Mutating a nanobody against a bacterial acyl-CoA thioesterase

Target acyl-CoA thioesterase: MLGGHVMHLVDLCGAIAAMRHARCSVVTASVDQMTFLHPIRIGELVLLKSQVNRVFRTSMEVGVKVWVENLHSGHMRHTSSAYLTFVALDRAGNRVLLHPVVPETDEEKRRFSEAAERRAYRLAFKEKTKTDSGQTA

Starting nanobody, numbered sequentially rather than by an antibody scheme: EVQLVESGGGVVQPGGSLRLSCAASGSISIERLNAWYRQAPGKQRELVALILASDRIESADSVKGRFTISRVNAKDTVYLQMNSLRPEDTALYYCYMVNYPGQDPGQYWGQGTLVTVSS

Predicted starting complex, target first:
């Protein structure tokens, strides 16, 4: 299976989780880089699991884990994780304020904290690559 | 909200050392990212080093092994230890923070402290 096909499935899987949370249309605003630890072979089952990690106001981070199962042995291996940012939009295309995720388990709390860290890193990276054009107007 | 004040800049010979400090005041979240940026005359502002809420550190390739970012949470202070300084390190150094007191991050900059490395 080509990596581009998996990325499309990852985006779709993430968008479903985002839409279930938002109950409105969503668009993908960003996808963090992902690396496949192992190749995916023809005939293997690809399993995608997604969850909303954190809401920021009109956007949310969704994590998607990619698993591969060998259908003969039943062995499953985690091959990649992806983190996507989705923006919620109403029918007029305006951003929609979202209710927050309230983490309860230790794992949900960890994902919640790490999502903020990833967002802070994305903001810092934008400052790294930003030109002086931002000072005009 | 949050104010950042840098100190420790100055003039130093090549091969010398300086330690920059950044004191933060206001409502500071444990979910914060701290960083140092620099801007040399006529150049774009560039990231020097950052420290994440998890204490994971990243540094620009040009300063790896020479500059170390650190943070003392009890004092809300971030440091940049600068060793083996080169003339190319001459720049205005800025403290930067992404602070998460709630759902929305705030981005904050200090006014900068000048470091000059010359013979």
């Amino acid at each position: 299976m080509l990596g581009g096909h998996v990325m499309h499935l990852v985006d779709l899987c993430g968008a479903i989780a985002a839409m279930r949370h938002a109950r409105c249309s969503v668009v993908t605003a960003s996808v963090d880089q992902m690396t496949f630890l192992h190749p995916i072979r023809i005939g293997e089952l690809v399993l995608l699991k997604s969850q909303v990690n954190r809401v920021f106001r009109t956007s949310m981070e969704v994590g998607v884990k990619v698993w591969v199962e060998n259908l003969h042995s039943g062995h499953m291996r985690h091959t990649s994780s992806a983190y996507l940012t989705f923006v919620a939009l109403d029918r007029a295309g305006n951003r929609v304020l979202l209710h927050p995720v309230v983490p309860e388990t230790d794992e949900e709390k960890r994902r919640f904290s790490e999502a903020a860290e990833r967002r802070a890193y994305r903001l810092a990276f934008k400052e790294k690559t930003k030109t002086d054009s931002g000072q005009t107007a | 909200e949050v104010q950042l004040v840098e100190s420790g800049g100055g003039v130093v010979q090549p091969g010398g050392s300086l330690r920059l400090s950044c004191a933060a005041s206001g409502s500071i979240s444990i979910e914060r990212l701290n960083a140092w940026y620099r801007q040399a005359p006529g150049k774009q502002r560039e990231l020097v080093a950052l420290i994440l809420a998890s204490d994971r550190i990243e540094s620009a390739d040009s300063v790896k092994g020479r500059f170390t970012i650190s943070r003392v949470n009890a004092k809300d202070t971030v440091y940049l230890q600068m060793n083996s300084l080169r003339p190319e390190d001459t720049a205005l150094y800025y403290c930067y923070m992404v602070n998460y007191p709630g759902q929305d991050p705030g981005q904050y900059w200090g006014q900068g402290t000048l470091v000059t490395v010359s013979s």

All structures and mutation effects described here are computed predictions, not measurements.

The first round makes Val98Asn in the binder's CDR3, where valine rests against target Ala120 and Leu123. Predicted binding trails that of the starting design, which remains the current lead. The variant has no reliable pose, but a polar amide probably suits this nonpolar patch poorly.

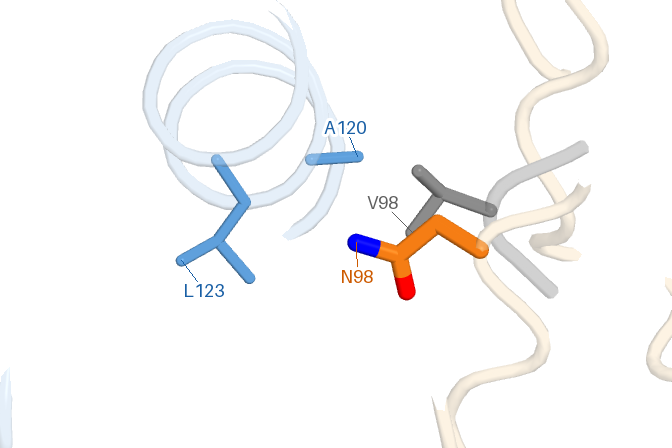
Val98Asn beside target Ala120 and Leu123, with the old side chain gray, the new one orange and target residues blue. Only one of the repeated predictions is pictured each time, with dashes for its possible hydrogen bonds; some don't hold up in repeat predictions, and the text doesn't count them.

Round two pairs Leu50Gln and Ser54Leu in CDR2. The leucine contacts target Tyr121, and the serine hydrogen-bonds to target Glu117. The predicted outcome against the current lead is a large loss. No dependable pose emerges, and either lost nonpolar packing or the missing hydroxyl could be responsible.

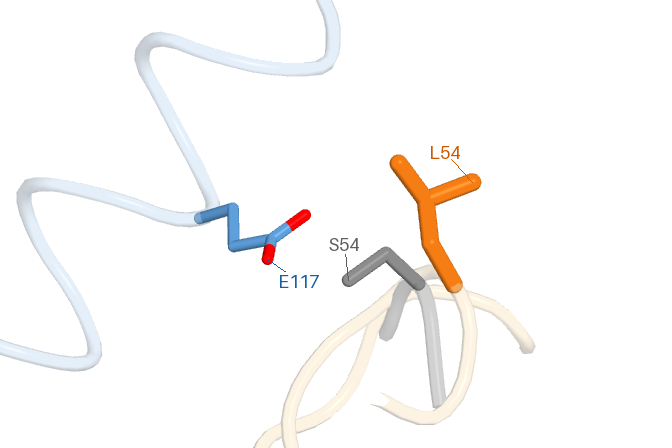
Ser54Leu with target Glu117.

Asp104Arg reverses the charge of a CDR3 residue that forms a salt bridge with target Arg57. The modelled variant associates about as readily as the current lead and is not kept. Arg104 finds no lasting partner, so the bridge appears dispensable.

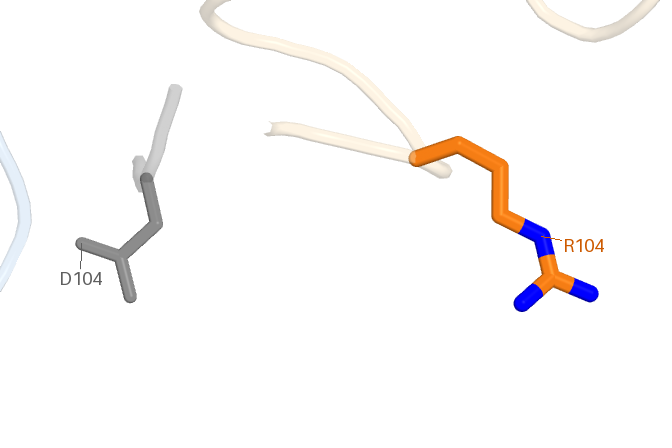
Asp104Arg, with no target residue near enough to draw.

Tyr96Gly removes a ring at the base of CDR3 that lies against target Ala124 and Glu127. It produces much looser predicted binding than the current lead, with no trustworthy pose. Glycine may leave a cavity and also weaken the strand supporting the loop.

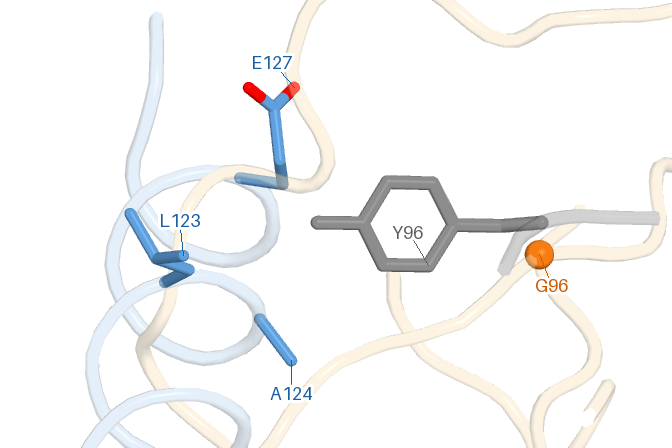
Tyr96Gly with target Leu123, Ala124 and Glu127.

Round five combines Ala53Ser in CDR2 with Tyr100Ile in CDR3. The alanine only grazes target Glu117, while the tyrosine contacts target Phe56, Ala116 and Arg119. Binding is predicted to improve, and this variant becomes the current lead. Ser53 hydrogen-bonds to Glu117, and Ile100 sits against Ala116, Arg119 and Ala120. Binder Glu31, Gly102 and Gln103 also gain contacts with target Ala116, Arg54 and Val55, respectively. The added hydroxyl and the more compact side chain could each help.

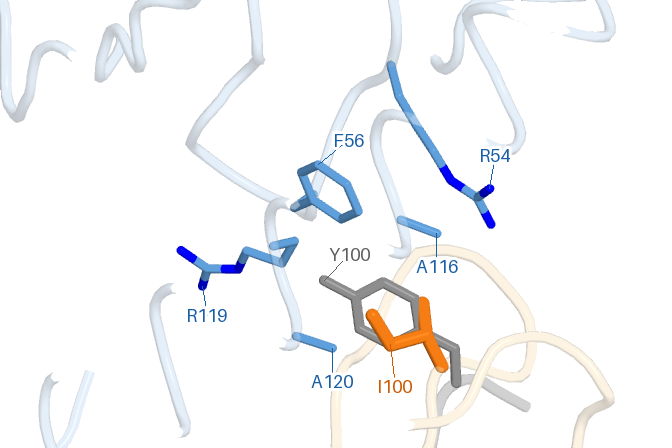
Tyr100Ile among target Phe56, Ala116, Arg119 and Ala120.

Pro105Val replaces a CDR3 proline that touches target Leu123. The mutation stabilizes the predicted complex and is carried into the current lead. Val105 lies against target Phe56, which binder Ile100 now reaches too, while binder Asp104 loses its packing against target Arg57. Without proline's constraint, the loop may gather its nonpolar side chains around the ring more easily.

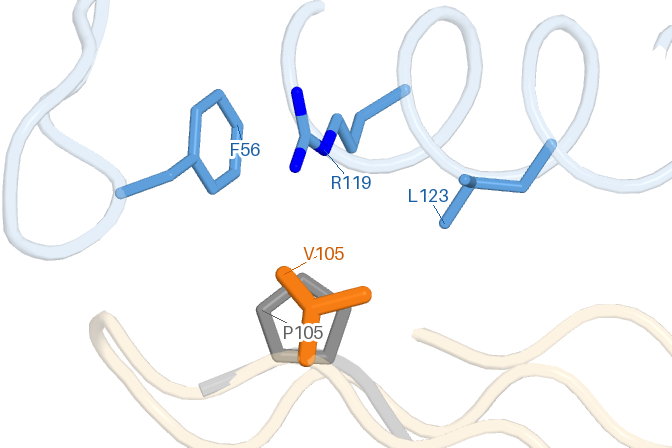
Pro105Val with target Phe56, Arg119 and Leu123.

Ile100Phe puts a ring where isoleucine meets target Phe56, Ala116, Arg119 and Ala120. Predicted binding falls below that of the current lead. Phenylalanine touches the same residues, but binder Gly102 loses its backbone hydrogen bond to target Arg54, and binder Ser53 now bonds to target Glu117 through its backbone instead. The extra bulk may displace the loops.

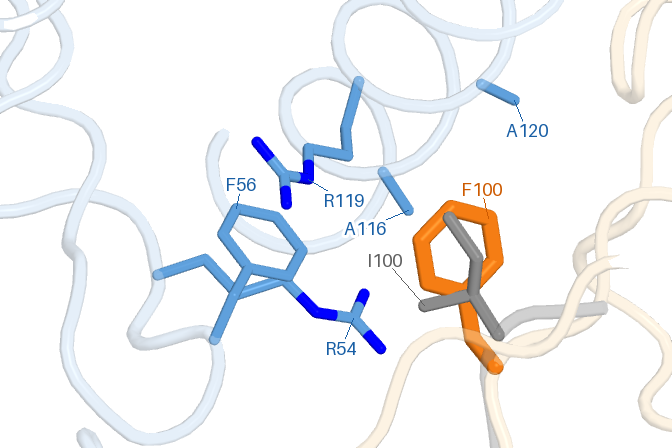
Ile100Phe among target Arg54, Phe56, Ala116, Arg119 and Ala120.

Round eight joins Glu31Gly in CDR1 to Gln103Leu in CDR3. The glutamate pairs with target Arg54 and touches Ala116, and the glutamine contacts target Val55 and Pro100. Against the current lead, the prediction is a loss. Leu103 keeps those contacts and adds target Arg57, but Gly31 holds nothing. Binder Arg32 gains contacts with target Ser113 and Ala116 while approaching the like-charged Arg54. Trading attraction for repulsion is a plausible cause, though neither mutation is tested alone.

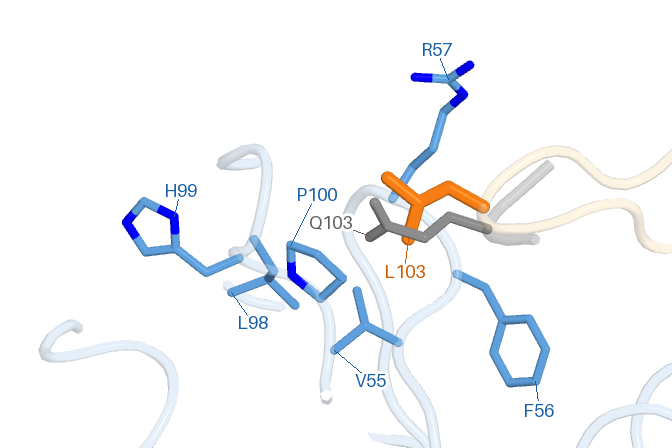
Gln103Leu with target Val55, Arg57 and Pro100.

Leu52Val and Gly102Arg come next. The CDR2 leucine spans target Glu117 and Tyr121, and the CDR3 glycine bonds through its backbone to target Arg54. The modelled variant associates less readily than the current lead. Val52 no longer reaches Tyr121, and binder Ser53 loses its bond to Glu117. Arg102 keeps the backbone bond but brings positive charge near Arg54, so either mutation could account for the drop.

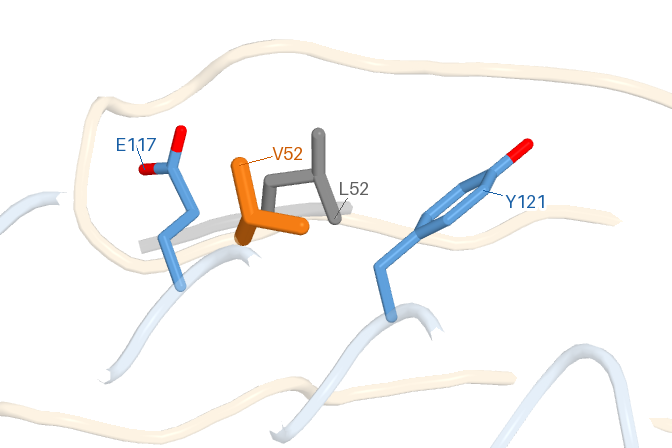
Leu52Val with target Glu117 and Tyr121.

Round ten combines Glu31Asp with Ile100Phe, shortening the acid paired with target Arg54 and enlarging the residue beside target Phe56 and Ala120. Predicted binding is about equivalent to that of the current lead, which stays. Both positions retain their partners. The binder's Gly102 bond to Arg54 is lost again, but its Gln103 gains a backbone hydrogen bond with target Arg57. Since Phe100 alone is unfavorable, Asp31 may compensate by letting the loops settle differently.

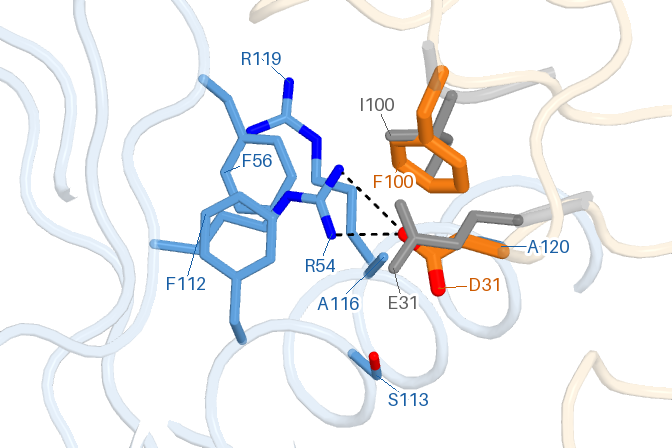
Ile100Phe and Glu31Asp with target Arg54, Phe56, Ala116 and Ala120.

Leu52Lys and Glu58Asp alter two CDR2 residues touching target Tyr121, the first also contacting Glu117 and the second forming a hydrogen bond. Binding would probably be little affected, and the current lead is retained. Lys52 keeps both of leucine's contacts, presumably using its long hydrocarbon stem. Asp58 preserves the hydrogen bond but not the packing, and binder Leu33 now touches Tyr121.

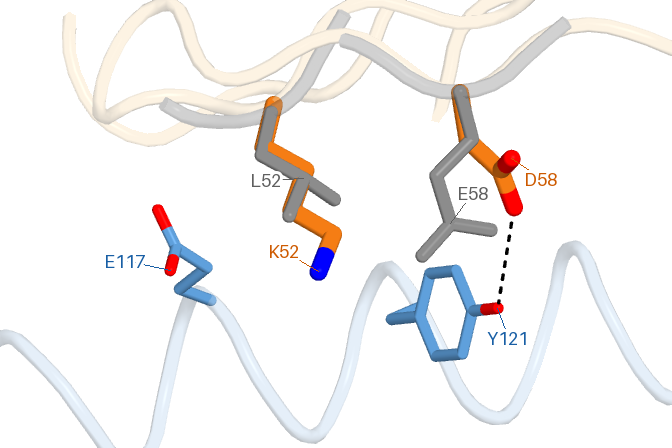
Leu52Lys and Glu58Asp with target Glu117 and Tyr121.

Round twelve makes Leu50Phe and Tyr96Leu, at positions resting on target Tyr121 and Ala124, respectively. The pair greatly destabilizes the predicted complex relative to the current lead, and no pose can be assigned with confidence. Both replacements are hydrophobic, so shape may matter here, whether through crowding at 50 or loss of the ring at 96.

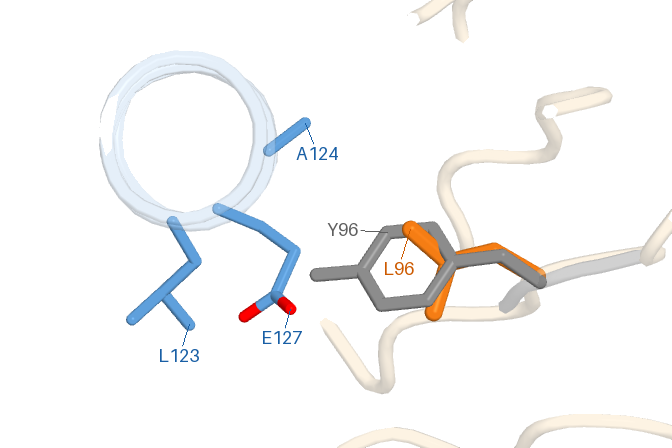
Tyr96Leu with target Leu123, Ala124 and Glu127.

Asp55Gly changes a CDR2 residue with no consistent target contact. Predicted binding resembles that of the current lead, and the mutation is not kept. Glycine makes no lasting contact either, as expected for a position outside the interface.

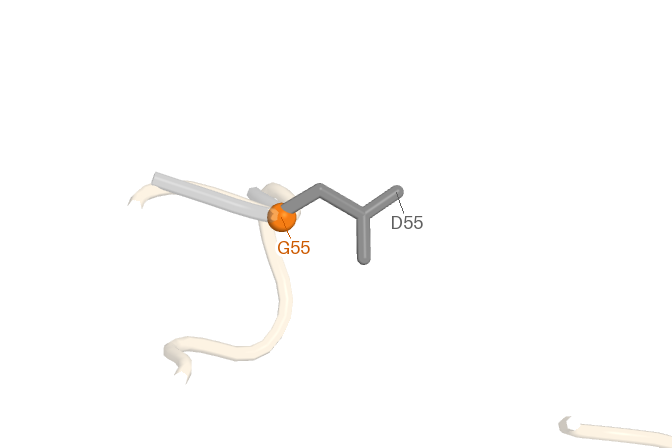
Asp55Gly, with no target residue near enough to draw.

Glu31Lys reverses the charge of the CDR1 residue that pairs with target Arg54 and touches Ala116. The predicted result is a large loss against the current lead. Lys31 hydrogen-bonds to target Ser113, but both earlier contacts disappear. Taken with the glycine and aspartate variants, this suggests that Arg54 needs an acidic partner.

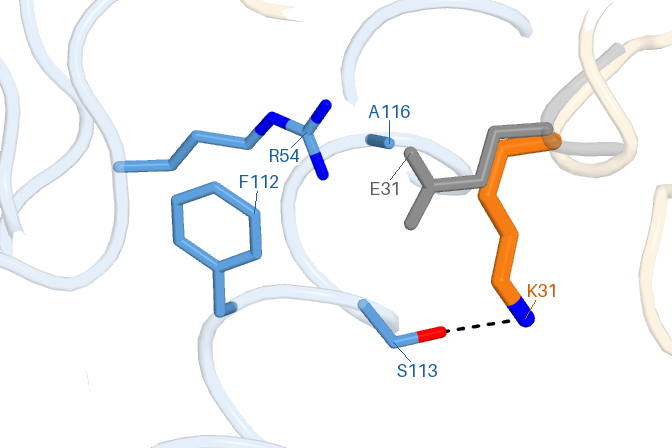
Glu31Lys with target Arg54, Ser113 and Ala116.

Val105Asp places an acid where the CDR3 valine meets target Phe56. The modelled variant associates far less readily than the current lead. Asp105 makes no persistent contact, and binder Ser53, Gly102 and Gln103 lose interactions with target Glu117, Arg54 and Val55, respectively. A carboxylate probably resists burial against the ring, unsettling the surrounding interface.

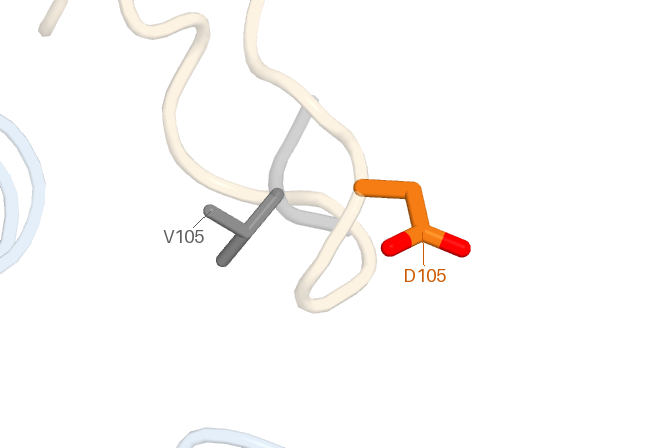
Val105Asp, with no target residue near enough to draw.

The best design overall comes from round six and carries Ala53Ser, Tyr100Ile and Pro105Val. It has a confidently modelled interface and far better predicted binding than the start.

Its sequence is: EVQLVESGGGVVQPGGSLRLSCAASGSISIERLNAWYRQAPGKQRELVALILSSDRIESADSVKGRFTISRVNAKDTVYLQMNSLRPEDTALYYCYMVNIPGQDVGQYWGQGTLVTVSS

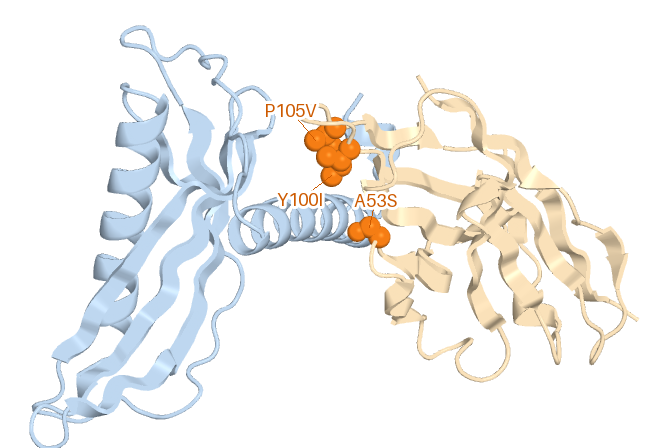
The final complex, with the target pale blue, the binder pale orange and mutated side chains as orange spheres.

For this target, the predictions favor nonpolar cover of the helix face from Ala116 to Ala124 and of the adjacent strand residue Phe56. In the binder, that means valine at 98 and 105, isoleucine at 100 and the tyrosine ring at 96. Leu50 and a long side chain at 52 appear to suit target Tyr121, although both were only varied in pairs.

Among polar contacts, the predictions favor an acid at binder position 31 facing target Arg54, and probably serines at 53 and 54 bonding to target Glu117. Binder positions 55 and 104 look tolerant. The untested framework contacts, including binder Arg45 with target Glu127, are of unknown importance. The substitutions to avoid are a positive charge at 31, polar or charged side chains at 98 and 105, glycine at 96 and, with Glu31 in place, phenylalanine at 100.